# Mutating a minibinder against ubiquitin-conjugating enzyme E2 C

The target was ubiquitin-conjugating enzyme E2 C: MAQNFNPFVEQVPENVKQAESSKKVSNDNHAVTKRLHKELMTLMMSEDKSISAFPEGDNLFKWVGTIMGPKDTVYESLKYKLSLQFPNSYPYAAPVVKFITPCFHPNVDTSGNICLDILKEKWSALYDVRTILLSIQALLGEPNTRSPLNTTAADKWKKKEEYKKLVLESYKEV

The starting design was a 75-residue minibinder: MSEDAIIDFQLEKAKDAMKFFKLLKKNGYGDDDDDDDDDSYFSEDFIEKALKSLEKQYRKLKKERRRRRRRRRRQ

The predicted pose of the binder on its target:
């Protein structure tokens, strides 16, 4: 699982996370909708040059995100699409985030599942879609090779020419 | 990331935003019926203003991409 020193993630006190989740779960469909609309507006108005996200069709609870590969990595100039599925308890539970575009990477499996701690045990209600996308973008350039989902990618990480070839061979623009 | 790649990304972002708001408009989002279960965040007025702004931005970006393509050919 990827480390918790991601620079795009603000550290959150443990007691804040627990208190928030206990209050907001029931009957919050309108609150989640308002939160997701606000996040969508923020993303559309942002000056981000390498990330974006929009609902799929008119389904506010399922989005397609887009990230550009980080500069100075083997992923540079590649564009990756991600699915985000929001629970009714968002933001007190993390969305399910998967790669749609095939991504060869130590922390991504062949089904597009992502091993990243902020999507699981380190999730915080203070995080948002922008934080998720920036964190996954950073993960592309800084994999956790100690606990990989893709052992071939982890083994090849330091052989840059061979690794880049495998990244490009698996890449299929969607 | 090159400036051309940034422009292409921004063009796609603007196009996706316009597609989303056009779909909301087509589905009658913001119609004034007396349903108190309205979970709409975007009014019709906001949708129209957003579409107008996005279309202007899209045209500006396409014009810039065309200028950059002409400069590259002449060099």

The site joined a target helix bearing L40, M41, M44 and M45 to strands bearing S52, F54, T66 and M68, with a loop through S46, D48 and K49 between them. The binder laid its first helix across this surface, supported by a loop and a second helix.

All the structures and binding effects here came from calculation, with none measured at the bench. Each variant was made from the best design so far, the parent, and compared with it.

## A17→V and L23→W

In the binder's first helix, A17 rested against target F54, and L23 against target G57 and D58. With A17→V and L23→W together, predicted affinity fell. The variant could not be placed reliably on the target. Both side chains grew, so crowding was plausible, but neither could be singled out.

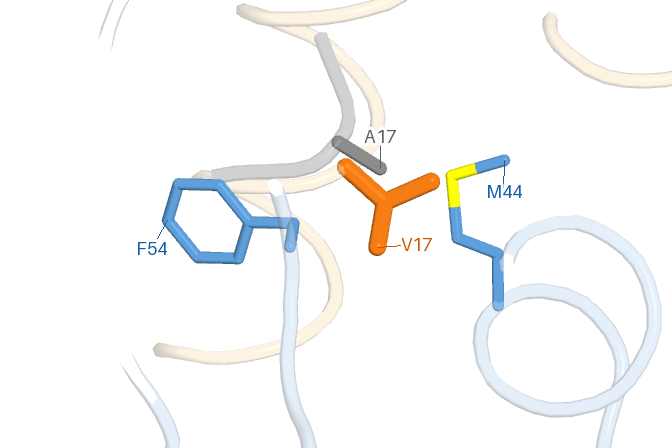
A17→V beside target M44 and F54, with the old side chain gray, the new one orange and the target residues blue. Each close-up shows one of several predicted models, with close polar atoms joined by dashes; the text counts only contacts that most of the models share.

## F20→Y

F20→Y added a hydroxyl to a binder ring that lay against target L40 and P55. This variant outperformed the parent in silico and took its place. Tyrosine kept the same partners, so the contacts did not explain the gain. Perhaps a polar tip suited a partly exposed position.

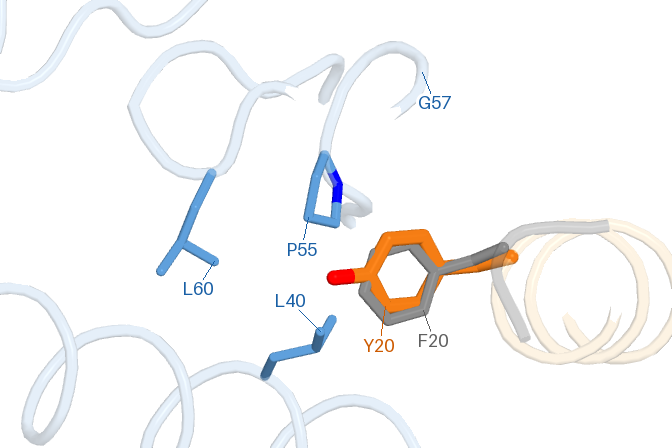
F20→Y among target L40, P55, G57 and L60.

## D16→Y and D39→Y

D16→Y replaced a first-helix residue touching target F54, and D39→Y a loop residue that grazed target T33 and H37. The pair came out behind in the prediction. Binder Y16 kept F54 and hydrogen-bonded to target K81, while Y39 found no lasting partner. Binder Y20 also gained a hydrogen bond to target H37, and E12 lost packing with target K79. The new bonds may not have repaid the cost of removing water from their polar groups.

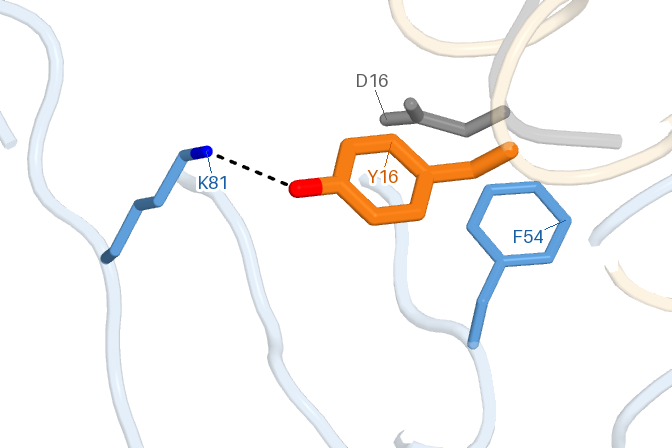
D16→Y with target F54 and K81.

## F9→Q and A17→W

Binder F9 nestled among target K49, S50, I51, S52, T66 and M68, while A17 faced target F54. Combining F9→Q with A17→W sent predicted affinity down steeply. No trustworthy bound arrangement emerged. Losing a well-surrounded ring, forcing bulk into alanine's space, or both could have been responsible.

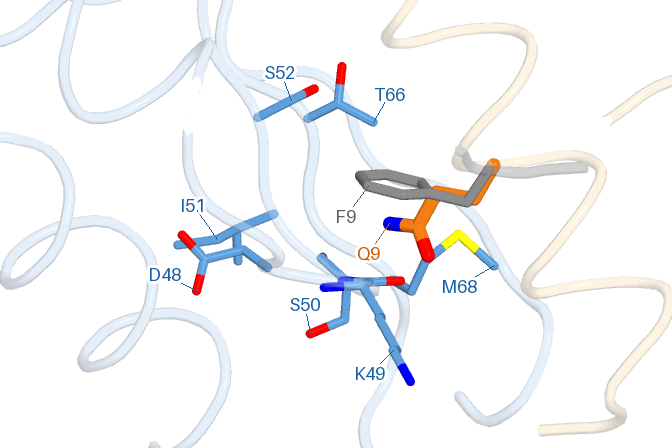
F9→Q, with the variant laid onto the parent's pose, near target K49, S52, T66 and M68.

## K13→M

Binder K13 hydrogen-bonded to the backbone of target L43 and S46 and to the S46 side chain, and it leaned on S52 and F54. K13→M was expected to hurt binding. Methionine retained only the S52 contact. It offered a similar flexible chain without the ammonium group, suggesting that lysine's hydrogen-donating tip mattered.

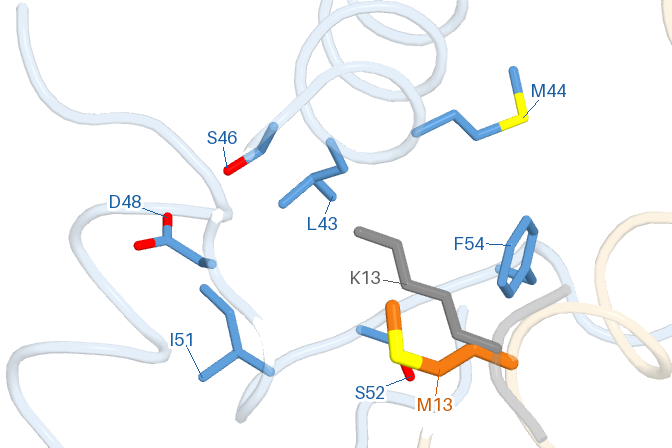
K13→M near target L43, S46, S52 and F54.

## L23→F

L23→F put a ring where the binder's leucine met target G57 and D58. The variant underperformed in silico. Phenylalanine reached the same residues, but the binder shifted, its K13 gaining a bond to the target D48 backbone and losing touch with F54. As the earlier tryptophan had hinted, an aromatic group might have been awkward to fit here.

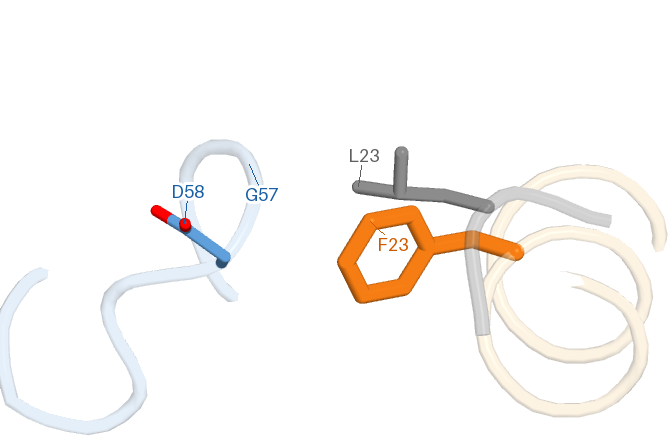
L23→F beside target G57 and D58.

## A17→N and D36→Q

A17→N changed the alanine against target F54, while D36→Q changed a binder loop residue with no regular partner. The prediction put this variant far behind. N17 met target M44 instead, and Q36 stayed unengaged. Binder A50 and L54 also reached M44, but E12 lost its salt bridge to target K81, and K13 its contact with F54. A polar amide on a greasy patch seemed the likelier cause, though it was not tested alone.

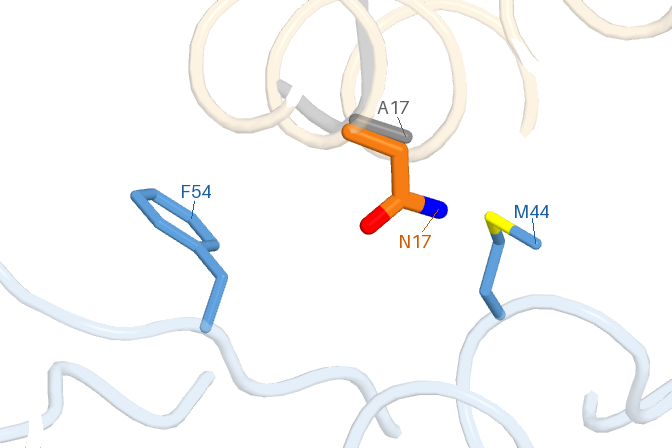
A17→N with target M44 and F54.

## M1→D and F21→L

Binder M1 touched target M68 and hydrogen-bonded through its backbone to target E76, and binder F21 lay on target M44. With M1→D and F21→L, predicted affinity rose, and both were carried forward.

D1 only brushed target S77, but binder S2 now hydrogen-bonded to E76, and A5 reached S77. L21 contacted both target M41 and M44. Meanwhile, binder E12 lost its K81 salt bridge and K79 packing, and K13 left F54. Leucine may have fitted the methionines better, or aspartate may have favored the helix start, where negative charge is often stabilizing. Their contributions could not be separated.

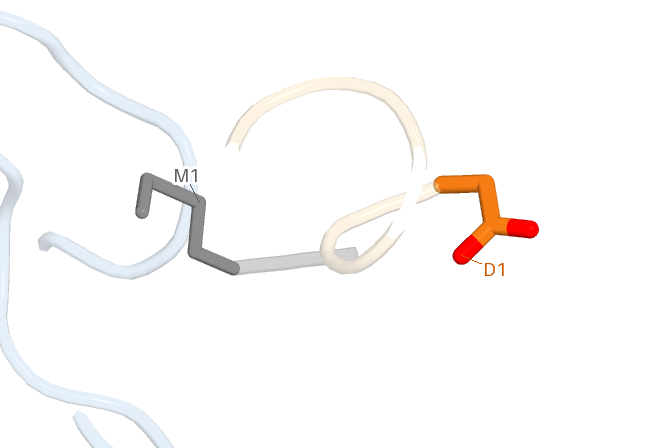
M1→D, with the old binder laid onto the new pose and no target residue near enough to draw.

## K13→L and A17→R

In this parent, K13 bonded to the backbone of target L43, S46 and D48, and A17 sat against target M44 and F54. The variant carrying K13→L and A17→R underperformed in silico. L13 touched target S52 and F54 but made none of those bonds. R17 kept alanine's neighbors and bonded to the L43 backbone, apparently an incomplete substitute for lysine's network.

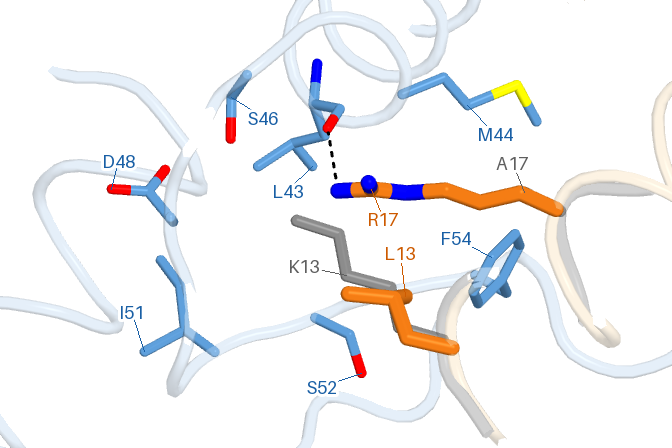
K13→L and A17→R near target L43, M44, S46, D48 and F54.

## F9→I

F9→I kept a hydrophobic side chain where the binder's ring met target residues 49 to 52, T66 and M68. Predicted affinity fell sharply. Isoleucine reached only M68, the binder moved, and its K13 lost bonds to the target's S46 side chain and D48 backbone. Greasiness alone seemed insufficient: a shorter, branched side chain probably could not cover what a flat ring had.

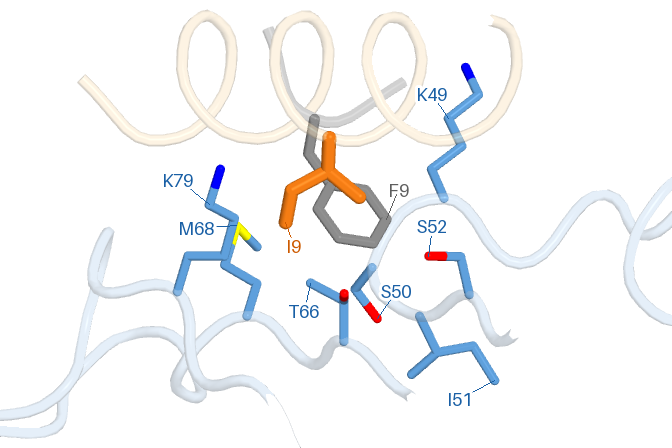
F9→I among target K49, S50, I51, S52, T66 and M68.

## Q10→W and Y20→Q

Binder Q10 lay along target K49, and Y20 covered target L40, M44 and P55. Together, Q10→W and Y20→Q were expected to hurt. W10 found no additional partner, while Q20 traded L40 for F54. Hydrogen bonds from binder S2 to target E76 and from K13 to the S46 side chain also disappeared. Losing the ring at position 20 was a plausible cause, though tryptophan could have contributed.

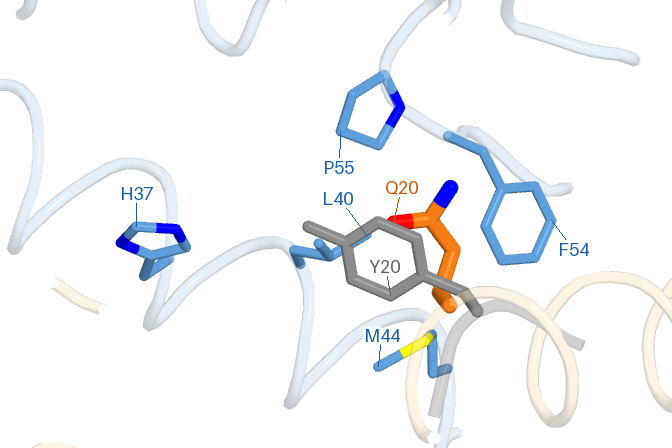
Y20→Q with target H37, L40, M44, F54 and P55.

## E12→Y and L21→I

E12→Y replaced the binder's salt-bridge partner for target K79, and L21→I reshaped the side chain touching target M41 and M44. This variant came out far behind in the prediction. Y12 lay against target T66 and hydrogen-bonded to it, while I21 kept only M44. The missing charge pair, the lost M41 contact, or isoleucine's weaker preference for helices might each have played a part.

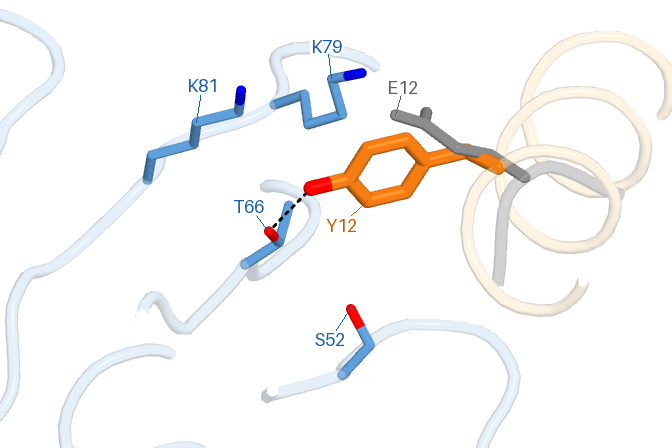
E12→Y near target S52, T66, K79 and K81.

## S2→F and D16→E

Binder S2 hydrogen-bonded to target E76, and D16 touched target F54. With S2→F and D16→E, the variant came out ahead in the prediction and became the parent.

F2 lay against target K71 and E76, while E16 stayed on F54. Binder A5, F9 and K13 gained contacts with target M68, K79 and M44, respectively, although E12 lost its K79 salt bridge. The ring may have benefited from the carbon stems of its charged neighbors, and glutamate generally suits helices better than aspartate. Neither mutation was tested alone.

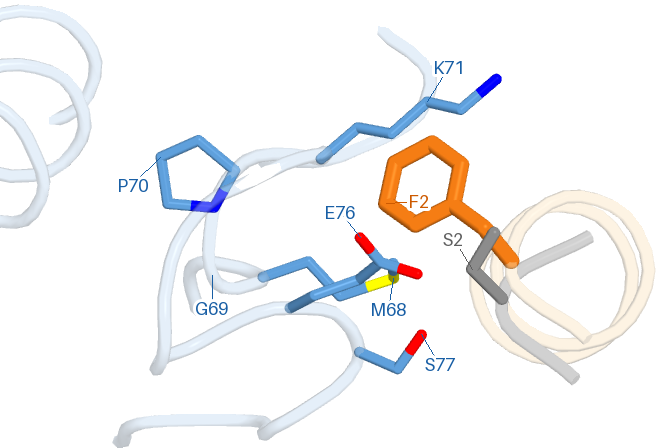
S2→F near target M68, K71, E76 and S77.

## I6→E and A50→E

I6→E and A50→E placed acids where the binder's first helix touched target K49 and its second touched target M45. Predicted affinity was essentially unchanged, and the parent was kept. Both contacts survived, and E6 also reached target M68. These positions may have been open enough to leave the charges in water.

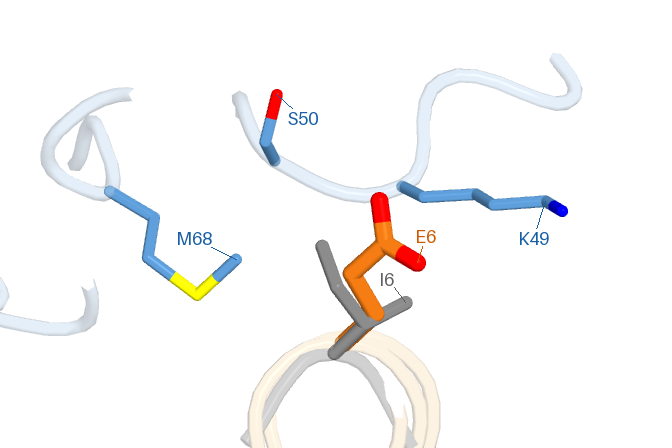
I6→E beside target K49, S50 and M68.

## I6→F and Q10→D

Binder I6 and Q10 both rested on target K49. Changing them through I6→F and Q10→D gave a variant that underperformed badly in silico. Both still touched K49, and F6 added target S50 and M68, while binder A5 lost M68. The contacts did not account for so large a drop. The new ring might have displaced A5, or aspartate might have weakened the helix.

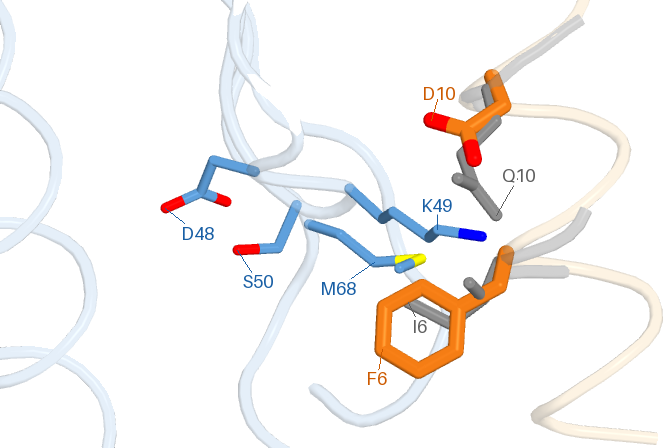
I6→F and Q10→D with target D48, K49, S50 and M68.

## M1→D, S2→F, D16→E, F20→Y and F21→L together

The best design carried these five mutations. It came out far ahead of the start in the prediction, with a confidently modelled interface.

Its sequence was: DFEDAIIDFQLEKAKEAMKYLKLLKKNGYGDDDDDDDDDSYFSEDFIEKALKSLEKQYRKLKKERRRRRRRRRRQ

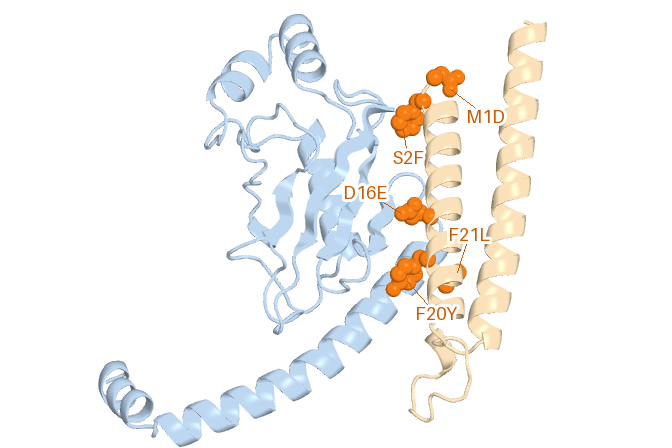
The final complex, with the target pale blue, the binder pale orange and the side chains that differ from the start as orange spheres.

So what did this target want? The predictions favored a helix anchored by phenylalanine at binder position 9, spread between target K49 and M68, and lysine at 13, donating hydrogen bonds to the target's backbone and S46. Single mutations supported both, as well as tyrosine over phenylalanine at 20, against target L40, M44 and P55.

On the less direct evidence of paired mutations, they favored a small alanine at binder position 17 facing target F54, and leucine at 21 against target M41 and M44, accompanied by aspartate at 1. Phenylalanine at 2, beside target K71 and E76, was favored together with glutamate at 16. Binder Y41, F42, F46, A50 and L54 lined the target helix, though their roles went largely untested.

The predictions argued against removing the ring at 9 or the charged tip at 13, against aromatic bulk at 23 and, more tentatively, against enlarging 17. Extra contacts alone were a poor guide, since several variants gained them while predicted affinity fell.